# Fitting a nanobody to NADH-quinone oxidoreductase subunit I

How does a binder cover greasy side chains when charged groups sit right beside them? Burying hydrocarbon is usually favorable, but a charge or backbone group stripped of water needs a new partner. This site on NADH-quinone oxidoreductase subunit I, from *Bordetella bronchiseptica*, mixes all three across loops, helices and strands.

The target: MEAIKDFFGSLLLTELFKGLRLTGKYFFKRKVTLRYPMEKTPTSARFRGLHALRRYPNGEERCIACKLCEAVCPALAITIESEQRDDGTRRTTRYDIDLTKCIFCGFCEESCPVDSIVETHIHEYHGEKRGDLYFTKDMLLAVGDRYEAEIARRRAEDAPYR

The starting nanobody, our first lead: QLQLVESGGGLVQAGGSLRLSCTASGSTYSMGWFRQGPGKEREFVAYIKVRSGRTYYADSVKGRFTISRDNAKNTLYLQMNSLKSEDTAVYYCAALPPYDLDPLVWGKGTRVTVSS

In silico complex, binder last:
């Protein structure tokens, strides 16, 4: 009996269970901070890892033009211009993201005091020109307007194949 | 309605220190400080996420200002050290209510004057 246990332990059963445990480990590690950059070429991608600007339910923009997301971006991908409103508060007149520079680290989303700028897992392949990955304020707001419910639920997960 | 009351402003000499306080009447998700100097537009100073405690600073105040919060008292603090004349401004507390649906709320402001 001991020779049989040693045989199975050394060659067949132990290695099979080790393989199953390893697979389980990788399954749980999907949520770890392995945010690899979106390294797919700009010409082959559009809306990959796409950012969005959010609004409140009454349609008001959340962004208060604090420029914190611009300051924390390690890739310098965000450009903001702003103006003062009559009530003394600020709003953006320009909010651009150059996705060819962006490394999808999530620091902009994490830093935002009003949950305005967010990263999504919205995937659509439609990129054949350099400008296809330069997103303006109106484009980012449109992404936010279109996908608000999904943005709230599913930023951390990738959609099934389609 | 969430209400914010600032205090702690005043006159201080350059190189001096001052601590601002902001008490919130209810729960908040985030709190921060903005300022508006004479003839200038309102600008971001510092902000804290209430749950994580993570802090963020404008480049102009990094290393000199420290934001903190007493969660039990719903009170935000801004410790301002090594003050410069450029820090002269009305300092506004701002807070995001917990409902995600409500806009940022502003305090009345407290004046800080740094003399040379």
């Amino acid at each position: 009996m001991e020779a049989i246990k040693d045989f199975f332990g050394s060659l067949l059963l132990t290695e099979l269970f080790k393989g199953l445990r390893l697979t389980g480990k990788y399954f749980f590690k999907r949520k770890v901070t392995l945010r690899y950059p979106m390294e797919k070429t700009p010409t082959s991608a559009r809306f990959r890892g796409l950012h969005a600007l959010r609004r409140y339910p009454n349609g008001e923009e959340r962004c208060i033009a604090c420029k914190l997301c611009e300051a924390v971006c390690p890739a310098l991908a965000i450009t903001i211009e702003s103006e003062q409103r009559d009530d003394g508060t600020r709003r953006t007149t320009r909010y651009d993201i150059d996705l060819t520079k962006c490394i999808f680290c999530g620091f902009c989303e994490e830093s935002c005091p009003v949950d305005s700028i967010v990263e999504t897992h919205i995937h659509e392949y439609h990129g054949e020109k350099r400008g296809d990955l330069y997103f303006t304020k109106d484009m980012l707001l449109a992404v936010g307007d279109r996908y608000e419910a999904e943005i709230a639920r599913r930023r951390a997960e990738d959609a099934p194949y389609r | 309605q969430l209400q914010l009351v600032e205090s702690g402003g005043g006159l201080v000499q350059a190189g001096g220190s001052l601590r601002l306080s902001c008490t919130a009447s209810g729960s908040t998700y985030s709190m921060g400080w903005f300022r508006q100097g004479p003839g200038k537009e309102r600008e971001f100073v510092a902000y804290i996420k209430v749950r994580s405690g993570r802090t963020y600073y404008a480049d102009s105040v990094k290393g000199r200002f420290t934001i903190s919060r007493d969660n039990a008292k719903n009170t935000l603090y801004l410790q301002m050290n090594s003050l410069k004349s450029e820090d002269t401004a009305v300092y506004y507390c701002a807070a995001l209510p917990p409902y995600d649906l409500d806009p940022l709320v502003w305090g009345k402001g407290t004046r800080v004057t740094v003399s040379s």

Every structure and outcome here comes from computation, with no binding measured. Numbering is sequential along each chain and follows no antibody scheme.

## Leu101 to Asp, Asp102 to Glu

Binder Leu101 rests against target Pro57, while Asp102 grazes target Tyr56. What does a more acidic pair do?

The ranking barely moves, and the current lead stays. Asp101 still meets Pro57 and also reaches target Met1, so this contact seems not to require a greasy side chain.

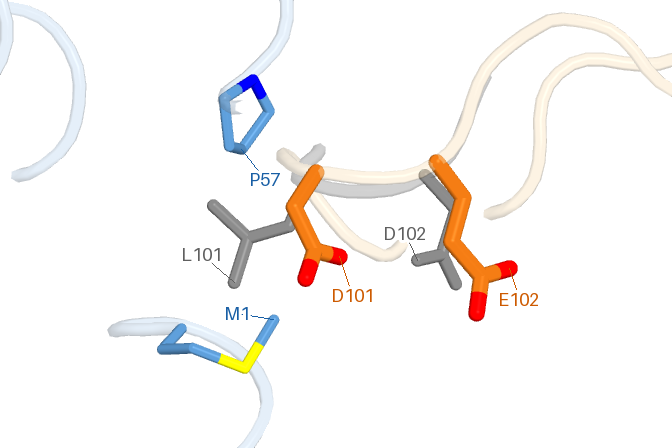
Leu101 to Asp and Asp102 to Glu near target Met1 and Pro57, with old side chains overlaid in gray, new ones orange and target residues blue. These views use one predicted model apiece and draw its polar contacts as dashes; the text counts only contacts that most of the models share.

## Tyr47 to Trp, Lys49 to Asn

Binder Tyr47 lies against target Leu68, Ser111 and Pro113 and hydrogen-bonds to the Cys112 backbone. Binder Lys49 bonds to the target's Glu110 backbone. How do a bigger ring and a shorter amide fare?

This mutant ranks far worse and is dropped. It has no reliable predicted placement. Trp may crowd the site or Asn may fall short, but the pair cannot be separated.

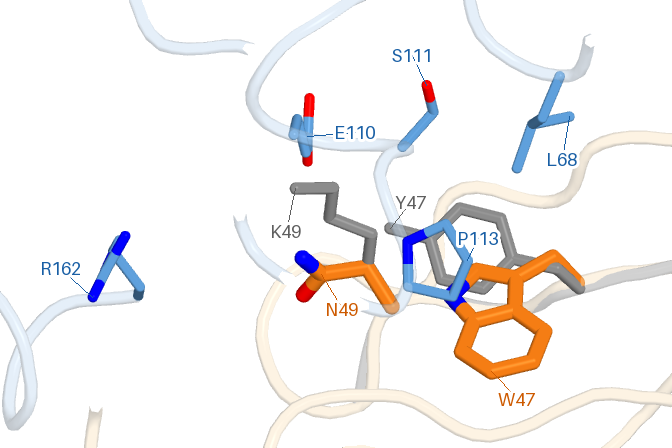
Tyr47 to Trp and Lys49 to Asn, overlaid near target Leu68, Glu110, Ser111 and Pro113.

## Ser30 to Tyr, Asp100 to Tyr

Binder Ser30 hydrogen-bonds to the target's Pro113 backbone, and Asp100 forms salt bridges with target Arg54 and Arg62. What if both become aromatic?

They rank about the same, so the lead stands. Tyr30 leans on Pro113, while Tyr100 keeps a backbone bond to Arg62 and hydrogen-bonds to target Arg162. Removing a negative charge near target Asp115 may offset the lost bridges.

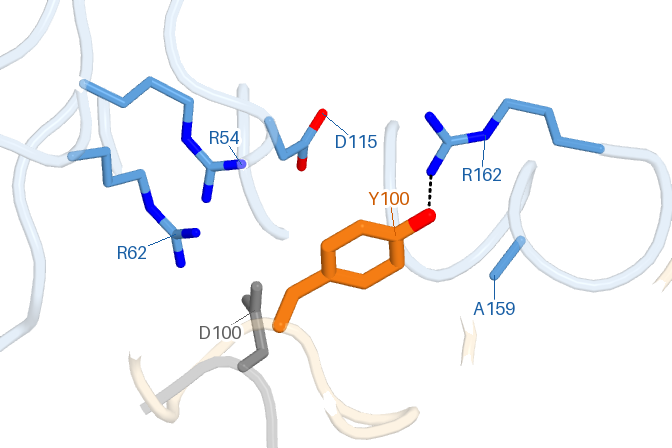
Asp100 to Tyr among target Arg54, Arg62, Asp115 and Arg162.

## Ser30 to Met, Leu104 to Tyr

Binder Ser30 bonds to target Pro113, and Leu104 covers target Ile64 and Val114. What happens when both grow?

The result ranks far worse and is discarded. With no trustworthy pose, contacts cannot say which mutation is responsible.

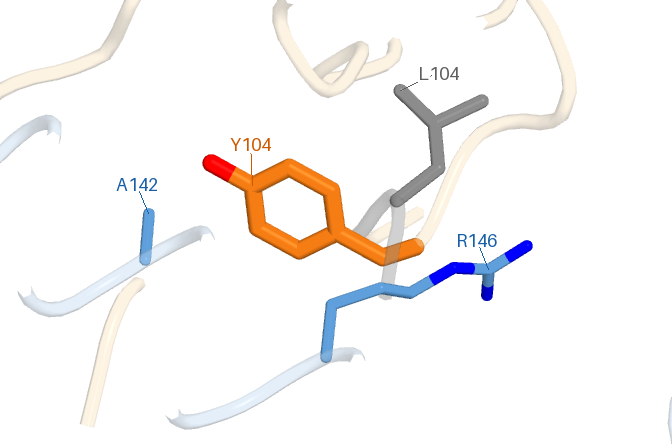
Leu104 to Tyr, overlaid near target Ala142 and Arg146.

## Ser30 to Ala, Leu101 to Tyr

What follows from removing the binder hydroxyl that bonds to target Pro113 and replacing the leucine beside target Pro57 with a ring?

It is roughly a tie, and neither is kept. Ala30 makes no lasting contact, while Tyr101 stays on Pro57 and hydrogen-bonds to target Glu148. Gain and loss may cancel.

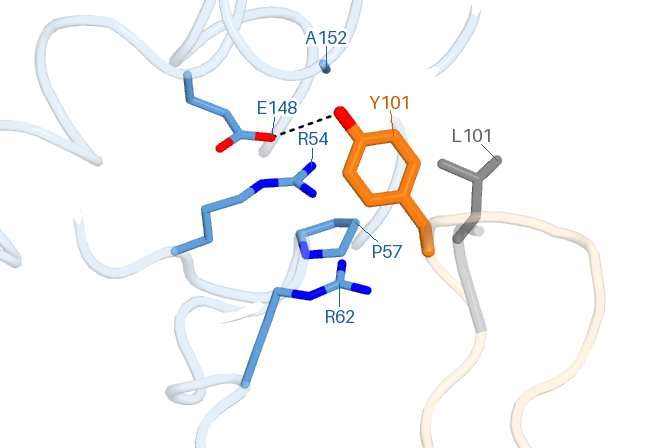
Leu101 to Tyr, overlaid near target Pro57 and Glu148.

## Pro103 to Met, Leu104 to Tyr

Binder Pro103 touches target Tyr56, and Leu104 sits on target Ile64 and Val114. How do a flexible chain and an aromatic ring compare?

They rank slightly better, making this the current lead. Met103 reaches target Glu60 as well as Tyr56. Tyr104 retains the hydrophobic contacts and gains a backbone hydrogen bond to target Tyr56, perhaps because removing proline lets the loop adjust.

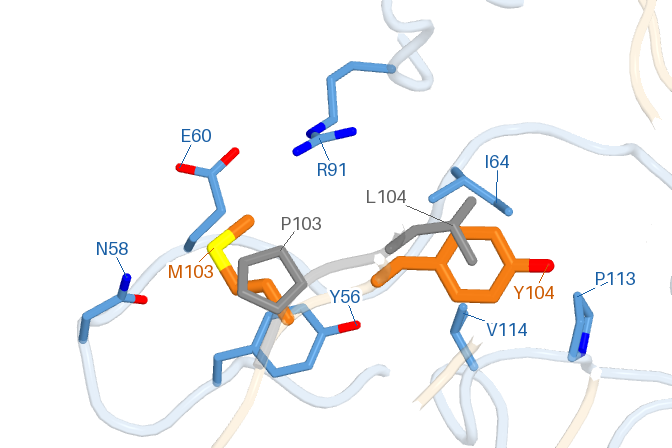
Pro103 to Met and Leu104 to Tyr beside target Tyr56, Glu60, Ile64 and Val114.

## Arg51 to Gln, Arg54 to Asn

Binder Arg51 bonds to the target's tail, through the backbone of Ala159, Pro160 and Arg162. Binder Arg54 touches target Glu110. What do neutral amides change?

Little changes in rank, and both arginines stay. Gln51 holds on to Pro160 and Arg162, while Asn54 loses steady contact. Neither positive charge appears essential.

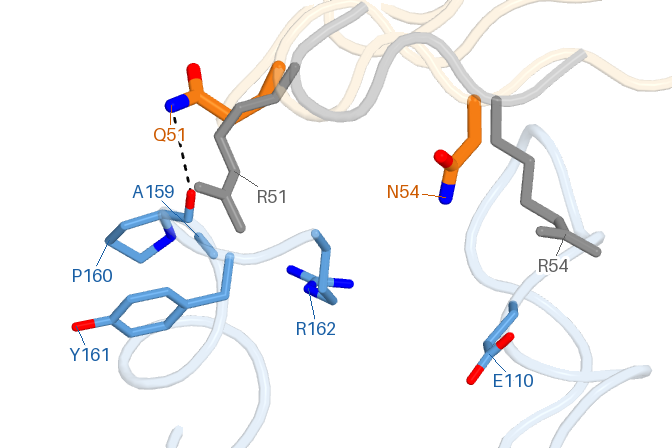
Arg51 to Gln and Arg54 to Asn near target Glu110, Pro160 and Arg162.

## Lys49 to Asn, Asp100 to Phe

Binder Lys49 bonds to the target's Glu110 backbone, and Asp100 pairs with target Arg54 and Arg62. What if these charges go?

The mutant ranks far worse and is set aside, with no dependable pose. Both mutants containing Asn49 end this way, which casts suspicion on it without isolating it.

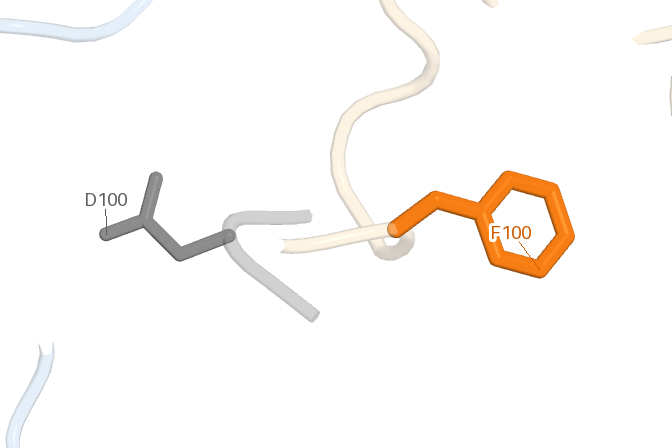
Asp100 to Phe in overlay, with no target residue near enough to draw.

## Ser30 to Thr, Leu101 to Asp

Binder Ser30 now both touches and bonds to target Pro113, while Leu101 only brushes target Pro57. What do an extra methyl and an acid bring?

This pair ranks far better and joins the current lead. Thr30 preserves serine's interactions, and Asp101 settles against Pro57. Threonine's branch may steady its hydroxyl, but such modest contact changes do not explain the size of the gain or assign the credit.

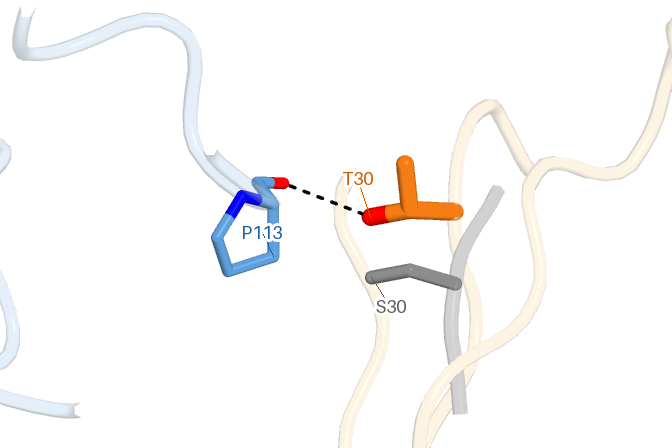
Ser30 to Thr beside target Pro113.

## Tyr29 to Asn, Pro98 to Tyr

Binder Tyr29 touches and hydrogen-bonds to target Arg162, whereas Pro98 has no regular partner. Does replacing them matter?

The ranking is essentially level, so neither carries forward. Neither new residue holds a target contact, suggesting that the bond from Tyr29 is dispensable.

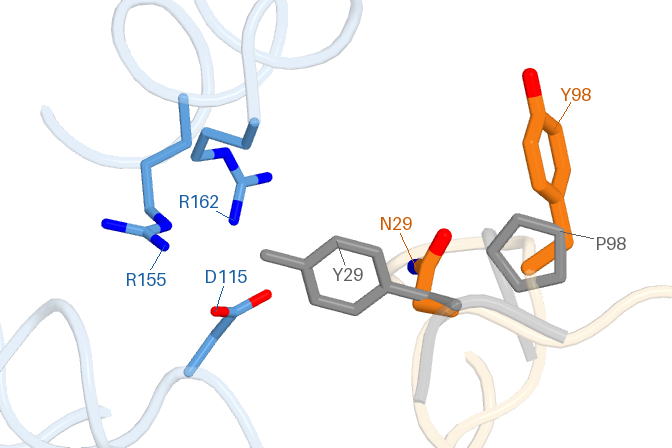
Tyr29 to Asn and Pro98 to Tyr, with target Asp115, Arg155 and Arg162.

## Tyr99 to Pro, Asp102 to Ala

Binder Tyr99 has no stable target contact, and Asp102 only skims target Tyr56. What comes of changing these peripheral residues?

The mutant ranks slightly better and becomes the current lead. Both positions remain peripheral, though binder Arg51 now meets target Tyr161. The benefit may be indirect, through loop shape or reduced charge.

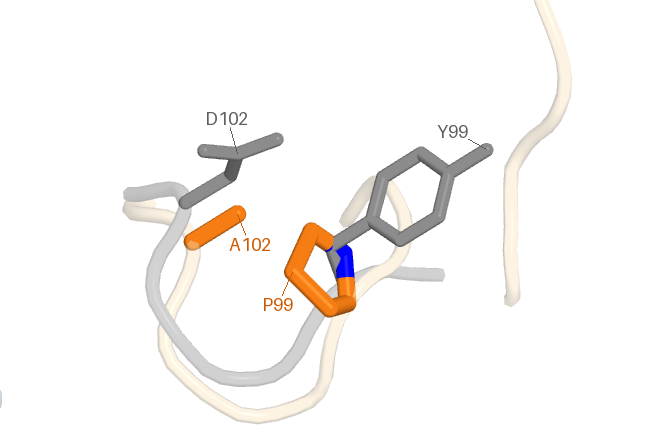
Tyr99 to Pro and Asp102 to Ala, with no target residue near enough to draw.

## Tyr47 to Phe, Met103 to Val

Binder Tyr47 now hydrogen-bonds to the target's Ser111 backbone, and Met103 spans target Tyr56 and Glu60. What does trimming both do?

It ranks far worse, leaving the lead in place. Phe47 keeps the ring contacts but lacks the bond, and Val103 misses Glu60. The missing hydroxyl may leave a backbone group unpaired, although valine could contribute.

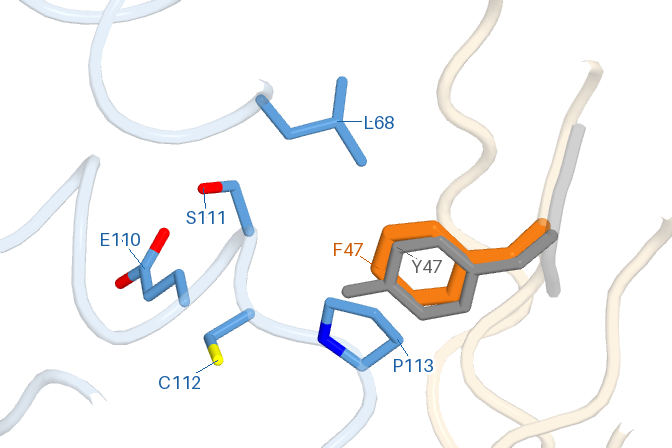
Tyr47 to Phe against target Leu68, Ser111 and Pro113.

## Tyr29 to Asp, Tyr104 to Leu

Binder Tyr29 rests on target Ala159 and Arg162, while Tyr104 engages target Tyr56, Ile64 and Val114. How do an acid and the original leucine perform?

Together they rank far worse and are rejected. Asp29 has no steady partner, and Leu104 keeps the hydrophobic contacts without the backbone bond. Since Asn29 is tolerated earlier, the new charge or the change at 104 seems likelier to matter than losing ring 29.

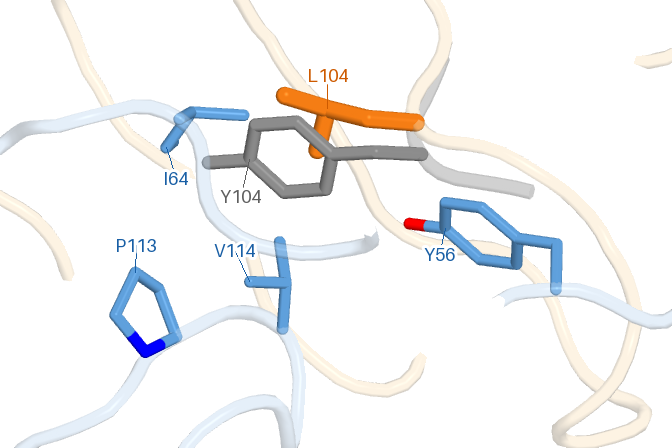
Tyr104 to Leu beside target Tyr56, Ile64 and Val114.

## Tyr29 to Arg, Met103 to Pro

What if binder Tyr29, on target Ala159 and Arg162, turns positive while Met103, on target Tyr56 and Glu60, reverts to proline?

This ranks worse, and the lead is unchanged. Arg29 forms a salt bridge with target Asp115 but approaches target Arg62, and Pro103 loses Glu60. Repulsion, plus binder Arg51's reduced contact with the tail, may outweigh the bridge.

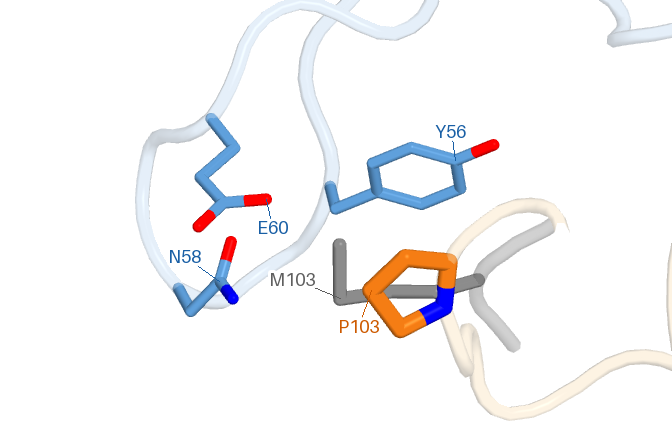
Met103 to Pro near target Tyr56, Asn58 and Glu60.

## Asp100 to Trp, Met103 to Ile

Binder Asp100 now pairs with target Arg54 and Arg162, and Met103 still touches target Tyr56 and Glu60. How do hydrophobic replacements fare?

They rank worse and are not kept. Trp100 lies against target Asp115, Ala159 and Arg162, while Ile103 retains only Tyr56. Lost salt bridges are an incomplete explanation, given the earlier tolerance of Tyr100. Tryptophan's bulk or isoleucine's branching may contribute.

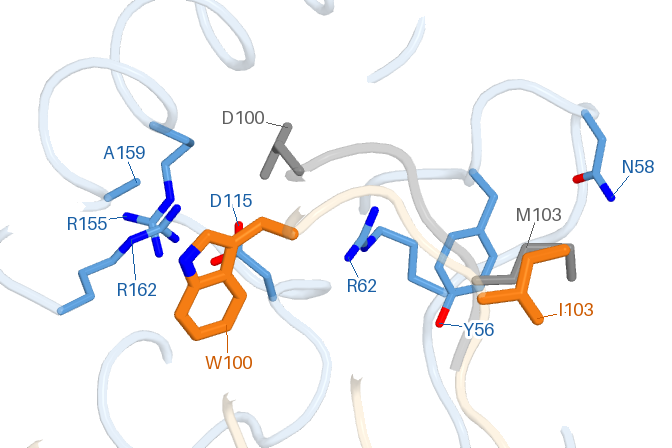
Asp100 to Trp and Met103 to Ile near target Tyr56, Arg62, Asp115 and Arg162.

## Ser52 to Trp, Met103 to Asn

Binder Ser52 hardly reaches target Arg162. What does a large ring do there, with an amide replacing the methionine on target Tyr56 and Glu60?

The mutant ranks about even, so the lead remains. Trp52 lies against Arg162 and bonds to the target backbone there and at Tyr161. That may compensate for Asn103 losing Glu60, or the Glu60 contact may matter little.

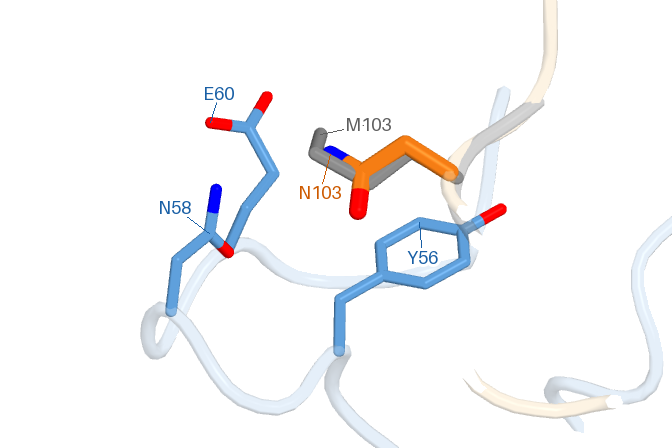
Met103 to Asn near target Tyr56, Asn58 and Glu60.

## What this target wants

The best design combines Ser30 to Thr, Tyr99 to Pro, Leu101 to Asp, Asp102 to Ala, Pro103 to Met and Leu104 to Tyr. It ranks far better than the start, with a confidently predicted interface.

Its sequence: QLQLVESGGGLVQAGGSLRLSCTASGSTYTMGWFRQGPGKEREFVAYIKVRSGRTYYADSVKGRFTISRDNAKNTLYLQMNSLKSEDTAVYYCAALPPPDDAMYVWGKGTRVTVSS

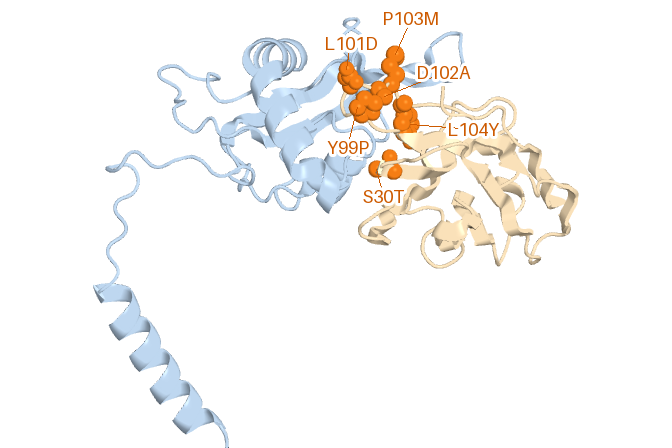
The final complex, with the target pale blue, the binder pale orange and mutated side chains as orange spheres.

The predictions favor hydrophobic cover combined with hydrogen bonds to the target's backbone. Binder Phe34, Phe44, Tyr47, Tyr56, Leu96 and Tyr104 cover the surface around target Ile64, Leu68 and Val114. Backbone partners come from a small hydroxyl side chain at binder position 30, tyrosines at 47 and 56, lysine at 49 and a long donor at 51.

In the binder's long loop, the favored combination is Asp100 facing the target's arginines, Asp101 on target Pro57, flexible Met103 and aromatic Tyr104, with Pro99 and Ala102 between the contact points.

Because the mutations come in pairs, the warnings are tentative. The predictions argue against shortening binder Lys49, replacing Tyr47 with Phe or Trp, charging position 29, or putting Val, Ile or Pro at 103. Met at 30 and Phe or Trp at 100 also appear only in mutants that rank worse.